The target is the sulfur reduction protein DsrE from an endosymbiont of Galathealinum brachiosum.

Target sequence: MVLGLLLITNGYKEDVIGLIKAGLNKGHTVNVFMMDEGVFYCQDKDIVALNDSDKISMSLCDRSCHLRGITAEMIPQSITEGSQLQNAMMHNAADRIINI

Starting minibinder: QRRREAEEAIESGEFPVTEESFEKARKILEEDFGAEIIKKVLERLSDENLIFILFDFYAKGLL

This is the structural model for those sequences.
Amino acid sequence: MVLGLLLITNGYKEDVIGLIKAGLNKGHTVNVFMMDEGVFYCQDKDIVALNDSDKISMSLCDRSCHLRGITAEMIPQSITEGSQLQNAMMHNAADRIINI
Amino acid sequence: QRRREAEEAIESGEFPVTEESFEKARKILEEDFGAEIIKKVLERLSDENLIFILFDFYAKGLL
Repeated sequence: MVLGLLLITNGYKEDVIGLIKAGLNKGHTVNVFMMDEGVFYCQDKDIVALNDSDKISMSLCDRSCHLRGITAEMIPQSITEGSQLQNAMMHNAADRIINI
Repeated sequence: QRRREAEEAIESGEFPVTEESFEKARKILEEDFGAEIIKKVLERLSDENLIFILFDFYAKGLL
């Protein structure tokens, strides 16, 4: 099963980690898209470290980063820089969507 | 944020935002991810985020 995790708000680190781990432990695929205030999670080493297999992917909205002073140099190479197109692709592929 | 479509569906009555719909979605998520994490997460989400989750379930025919 495919979980699409849409991260919109900062400040839910433990919930984000818990959901990712729960999905992976159940044998699901987890696709994470970060937008709005959720782009700040790309600077959290504990969250980024979960992006360590072909069962999980992480991407973010470039515009959200630009508006918040996050430059391309500041984004880990393991996270795909994208747009609302990547968000739409995640929704289309997901069996379940959870937004935080 | 693109919540206008959800708000219009709720206002039209085409998508029922009810405790029954929410409880059904919660039980499905608990089965898929585990009850402890789902109860914690759903308890902390805004109503807007909960409504988007329900809308996605409805669009997928799960409700």

All structures and outcomes described here are computed predictions, and none was measured in an experiment.

The first step changed binder Ile38 to Leu, Lys40 to Arg, Phe52 to Leu and Phe57 to Glu. Lys40 had paired with target Glu14 and Asp15, and Phe57 had rested against target Arg96; the other two made only glancing contact. The calculation strongly disfavored the variant, so the starting design remained the reference, the best so far. No reliable binding mode emerged to explain why.

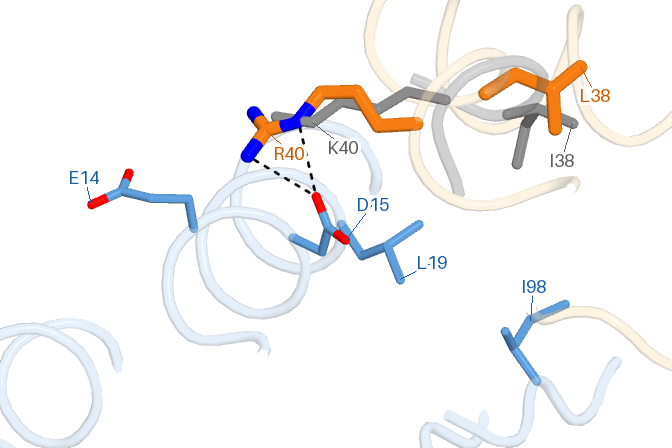
Lys40 to Arg and Ile38 to Leu, old side chains gray and new orange, with target Glu14, Asp15, Leu19 and Ile98 in blue. Each close-up shows one of several predicted models, with close polar atoms joined by dashes; the text counts only contacts that most of the models share.

Next came Arg44 to Asn and Leu63 to Ile. Arg44, in helix 3, had lain against target Tyr12 and formed a salt bridge with Asp15; Leu63 had no lasting contact. The pair outperformed the reference in silico and was kept. Asn44 still touched Tyr12 and hydrogen-bonded to Asp15, suggesting that a neutral donor could satisfy this carboxylate.

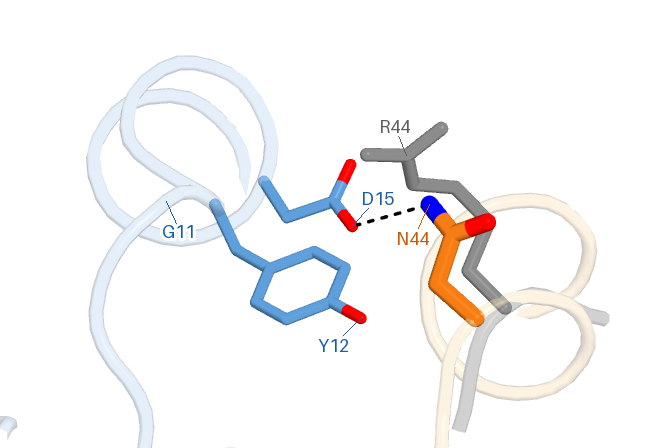
Arg44 to Asn, with target Gly11, Tyr12 and Asp15.

Two loop mutations followed, Leu45 to Tyr and Leu62 to Phe. Leu45 had contacted target Ile100, while Leu62 grazed target Arg96. The result was far inferior by the score and was dropped. Tyr45 hydrogen-bonded to target Asn99 instead, and binder Phe33 lost several partners, so the larger rings may have shifted the binder.

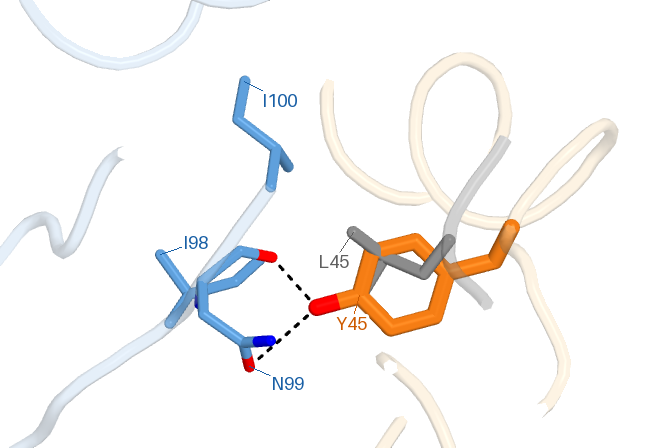
Leu45 to Tyr, with target Ile98, Asn99 and Ile100.

Ile53 to Thr altered a helix 4 residue that had leaned on target Ile98. The calculation favored it, and it joined the reference. Thr53 hydrogen-bonded to both backbone and side chain of target Asn99, which binder Arg2 now also reached. A small hydroxyl probably suited the exposed polar groups of this strand better than a hydrocarbon did.

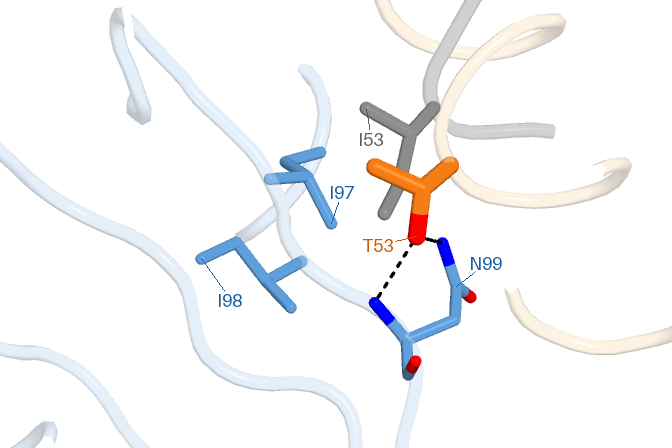
Ile53 to Thr, with target Ile97, Ile98 and Asn99.

Asp32 to Ala was then combined with Asn44 to Lys. Asp32, in helix 2, had touched target Leu3 and His28 and paired with Arg96; Asn44 had bonded to target Asp15. The variant underperformed in silico and was discarded. Lys44 gained a salt bridge to Asp15, but Ala32 could form none with Arg96, a plausible cost.

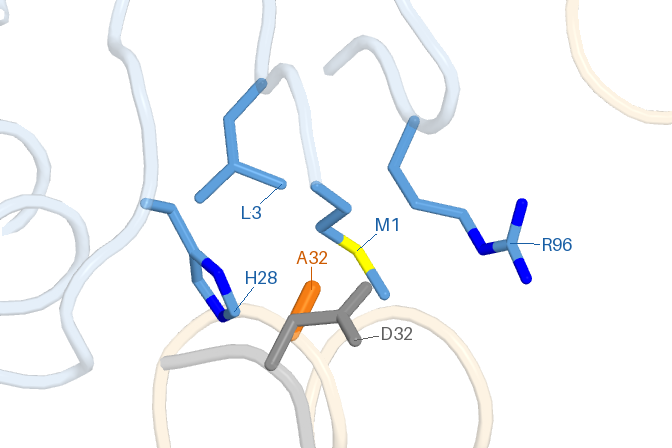
Asp32 to Ala, with target Met1, Leu3, His28 and Arg96.

Another step made Arg2 to Val, Ile28 to Leu, Asn49 to Asp and Thr53 to Ile. Arg2 and Thr53 had bonded to target Asn99, Asn49 to target Thr9, and Ile28 had touched target Arg96. The set was expected to hurt badly and was rejected. The complex could not be modelled confidently, perhaps because several hydrogen-bond donors vanished together.

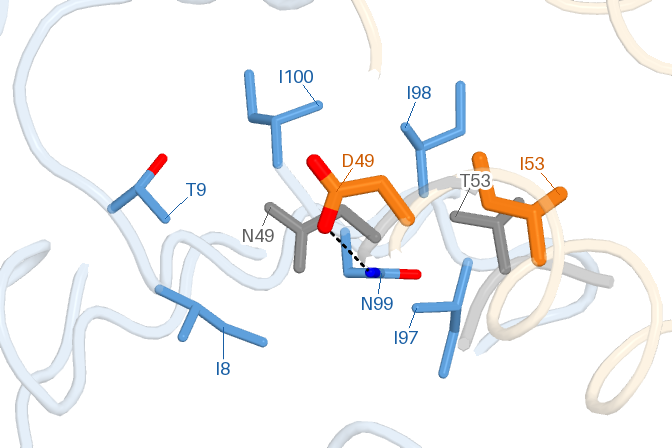
Asn49 to Asp and Thr53 to Ile, with target Thr9, Ile98 and Asn99.

Arg2 to Phe, Glu7 to Ile, Asn44 to Arg and Thr53 to Ile came together. Glu7 had no steady partner, while the others had hydrogen-bonded to target Asn99 or Asp15. Inferior by the score, the variant was set aside. Phe2 met target His91, Ile53 target Ile98 and Arg44 target Asp15, apparently without repaying the lost bonds to Asn99.

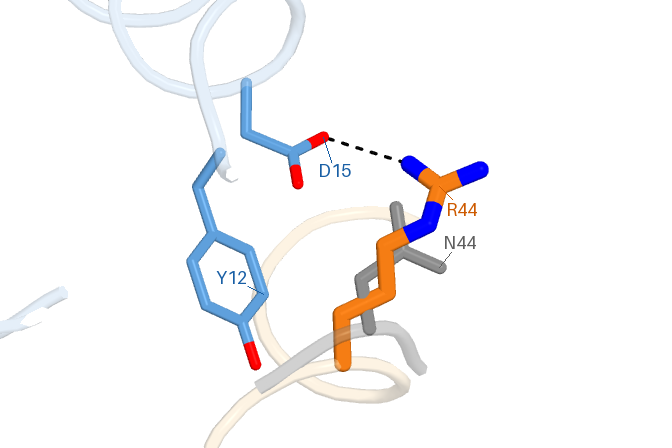
Asn44 to Arg, with target Tyr12 and Asp15.

The next mutations were Arg2 to Thr, Phe33 to Ile, Lys40 to Glu and Phe57 to Lys. Phe33 had occupied a hydrophobic target patch including Leu3, Leu19 and Ile98; the others had met target Asn99, Asp15 and Arg96, respectively. The design underperformed severely in silico and was dropped. Its placement was uncertain, but a lost ring and like charges facing Asp15 and Arg96 could all have contributed.

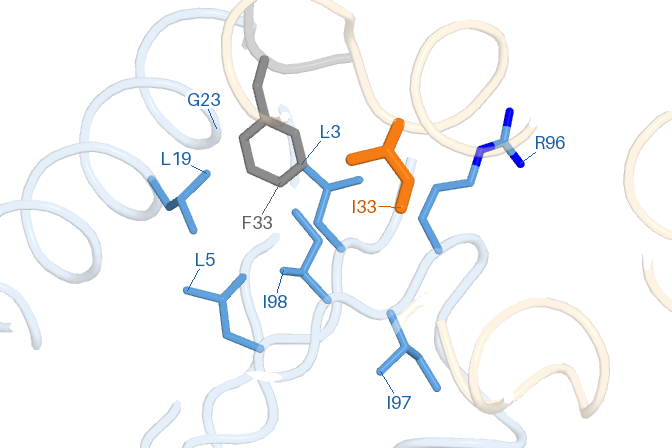
Phe33 to Ile, laid onto the earlier pose, with target Leu3, Leu19, Gly23 and Ile98.

Ile28 to Phe, Leu45 to Val, Asn49 to Phe and Leu62 to Phe followed. Ile28 and Leu62 had touched target Arg96, Leu45 target Ile100, and Asn49 had bonded to target Thr9. The calculation disfavored the set, and the reference stood. All retained those neighbors, and Phe49 added target Ile8, but extra packing may not have replaced the hydrogen bond.

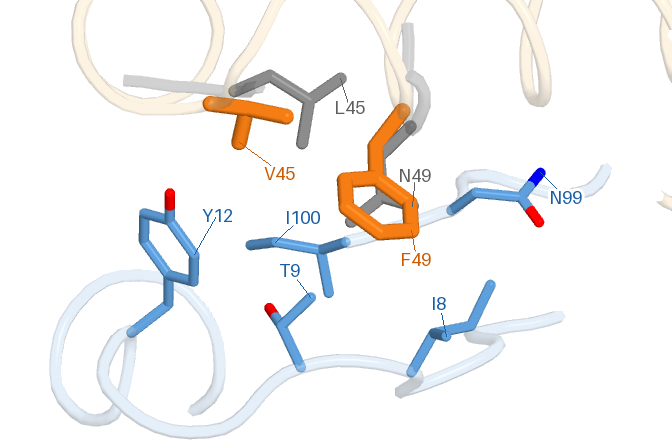
Asn49 to Phe and Leu45 to Val, with target Ile8, Thr9, Asn99 and Ile100.

Asn44 to Lys was then tried alone, replacing the amide bonded to target Asp15. It was about level by the score and was not kept. Lys44 formed a salt bridge with Asp15 and a backbone hydrogen bond with target Tyr12, seemingly an even trade. This pointed to Asp32 to Ala as the liability in their earlier pairing.

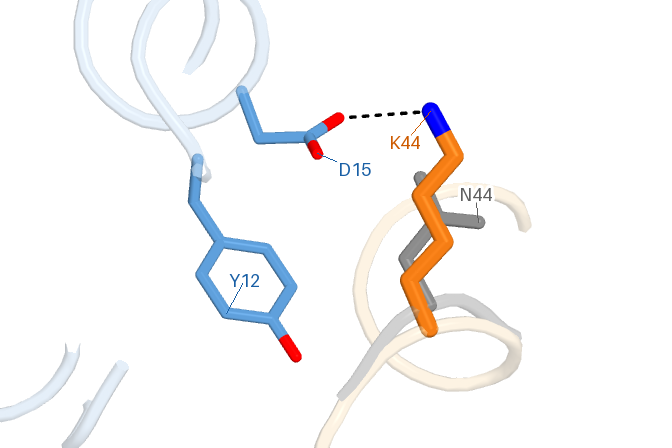
Asn44 to Lys, with target Tyr12 and Asp15.

The following step combined Glu31 to Leu, Leu45 to Phe, Phe52 to Met and Asp56 to Leu. Glu31 had brushed target Lys26, Leu45 had met target Ile100, and Phe52 and Asp56 had both engaged target Asn99. Heavily disfavored by the calculation, the set was abandoned. No dependable complex was predicted; crowding at position 45 and loss of Asp56's hydrogen bond were possible causes.

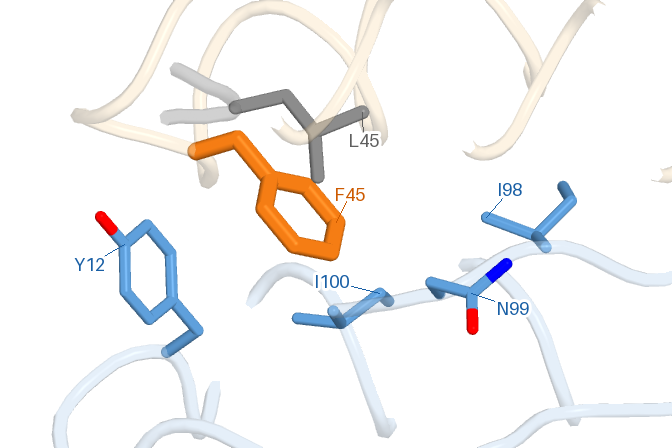
Leu45 to Phe, laid onto the earlier pose, with target Tyr12, Asn99 and Ile100.

Pro16 to Glu and Ala25 to Met, both outside the interface, accompanied Asp32 to Ala and Phe33 to Tyr. Asp32 had paired with target Arg96, and Phe33 had covered the hydrophobic patch. The combination was superior by the score and became the reference. Tyr33 retained part of the patch and hydrogen-bonded to target His28, possibly offsetting the lost salt bridge, although no mutation was isolated.

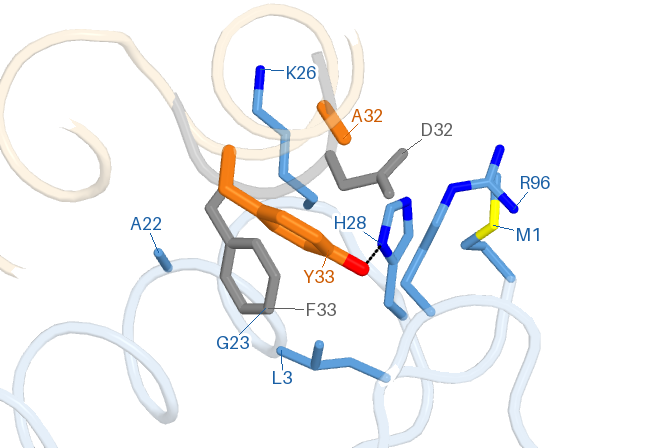
Phe33 to Tyr and Asp32 to Ala, with target Leu3, Gly23, His28 and Arg96.

Arg2 to Met and Val41 to Glu came next. Arg2 had touched target His91, and Val41 target Asp15 and Leu19. The calculation was essentially indifferent, leaving the reference unchanged. Met2 lost contact, while Glu41 preserved its packing despite the like charge of Asp15. The contacts did not explain this tolerance.

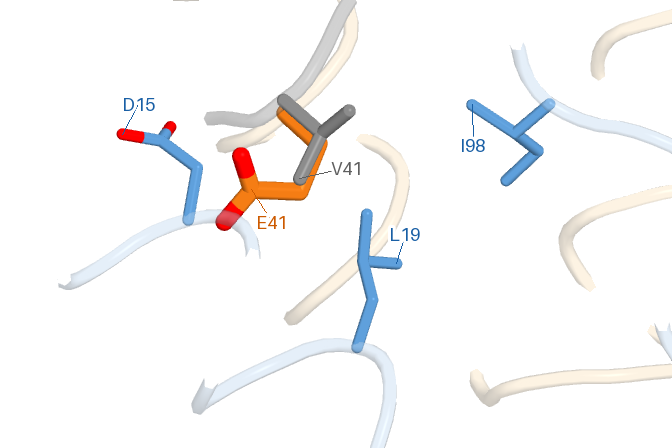
Val41 to Glu, with target Asp15, Leu19 and Ile98.

Ala59 to Lys changed a helix 4 position with no stable target contact. It was expected to make little difference and was not retained. The lysine found no partner either and presumably faced solvent.

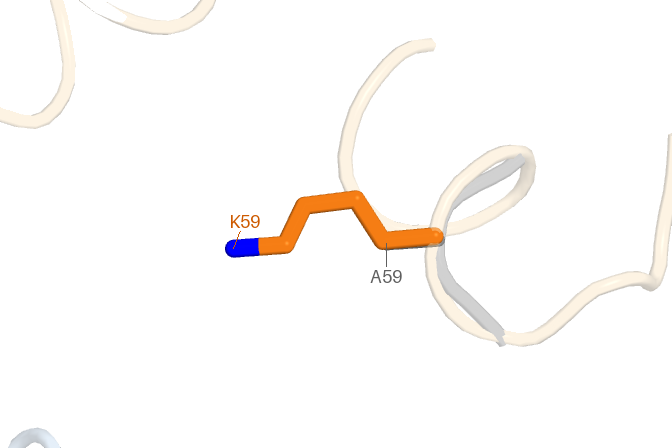
Ala59 to Lys, with no target residue near enough to draw.

Ala6 to Met, Phe15 to Leu and Ser21 to Thr were joined by Asn44 to Lys. Only Asn44 had touched the target, at Tyr12 and Asp15. This variant outperformed the reference in silico and replaced it. Lys44 again paired with Asp15, but since it had been neutral alone, the other mutations may have helped through the binder's own fold.

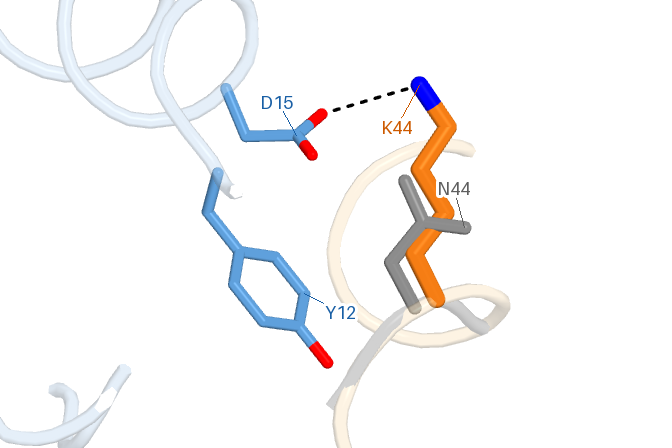
Asn44 to Lys, beside target Tyr12 and Asp15.

Then came Tyr33 to Met, Gly34 to Trp, Thr53 to Leu and Lys60 to Leu. Tyr33 had occupied the hydrophobic patch, Gly34 had skimmed target Lys26, Thr53 had bonded to target Asn99, and Lys60 to the target backbone at His91, Asn92 and Ala94. The set was expected to hurt greatly and was rejected. No trustworthy geometry resulted, though neither leucine could have supplied those side-chain bonds.

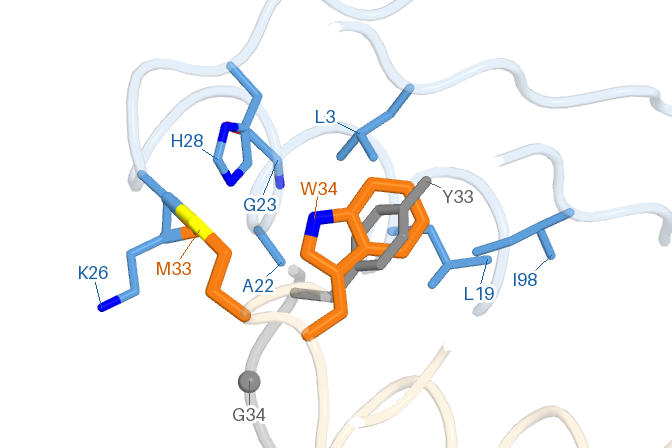
Tyr33 to Met and Gly34 to Trp, with target Leu3, Leu19, Lys26 and Ile98.

Tyr33 to Leu, Lys44 to Arg, Leu45 to Val and Lys60 to Arg altered residues that had met, respectively, the target's hydrophobic patch, Asp15, Ile100 and backbone around Asn92. The design was far inferior by the score and was dropped. Arg44 kept the salt bridge, but Leu33 reached only target Ala22, and Val45 and Arg60 lost steady contact, suggesting a broadly loosened interface.

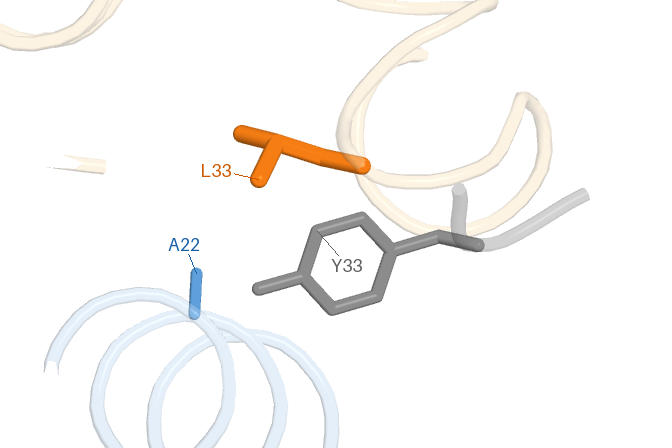
Tyr33 to Leu, with the old binder laid onto the new pose, beside target Ala22.

Leu45 to Val, Ser46 to Ile, Thr53 to Phe and Lys60 to Tyr were also tried. Leu45 had touched target Tyr12 and Ile100, Ser46 had grazed Tyr12, and Thr53 and Lys60 had bonded to target Asn99 and the backbone around Asn92. The calculation strongly disfavored the variant, and the reference stood. With no convincing docked structure, bulky rings displacing polar contacts remained only a plausible explanation.

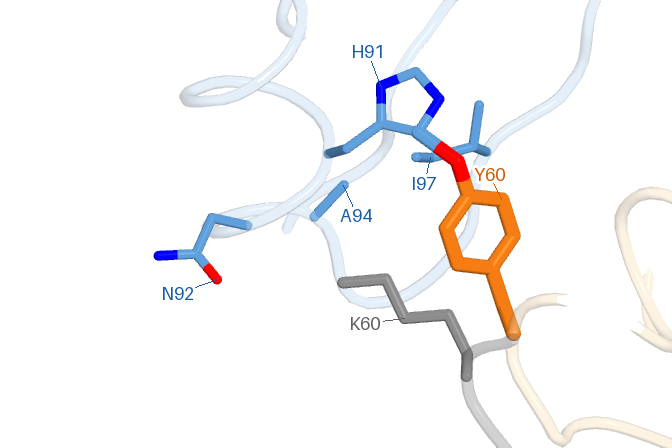
Lys60 to Tyr, with target His91, Asn92, Ala94 and Ile97.

The best design, far superior to the start by the score, carried Met6, Leu15, Glu16, Thr21, Met25, Ala32, Tyr33, Lys44, Thr53 and Ile63.

Final sequence: QRRREMEEAIESGELEVTEETFEKMRKILEEAYGAEIIKKVLEKLSDENLIFTLFDFYAKGLI

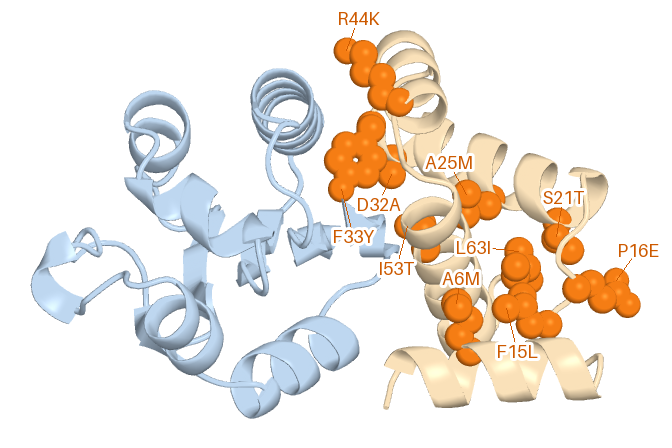
The final complex, target pale blue and binder pale orange, with side chains that differ from the start as orange spheres.

The predictions favored a binder combining hydrophobic packing with well-placed hydrogen bonds. Aromatic Phe or Tyr at position 33, supported by Leu29, Ile37 and Val41, covered the target patch around Leu3, Leu19 and Ile98. Leu45 fitted against target Tyr12 and Ile100, while nonpolar Ile28, Phe57 and Leu62 surrounded target Arg96.

The clearest preference was for Thr over Ile at position 53, facing target Asn99. Binder Asn49, Asp56 and Lys60 extended that polar network, and either Asn or Lys at 44 served target Asp15. Disfavored designs removed these hydrogen bonds, lost the ring at 33, resized Leu45, or put an acid at 40 or a charge at 57, although each of those warnings came from mutations made in combination.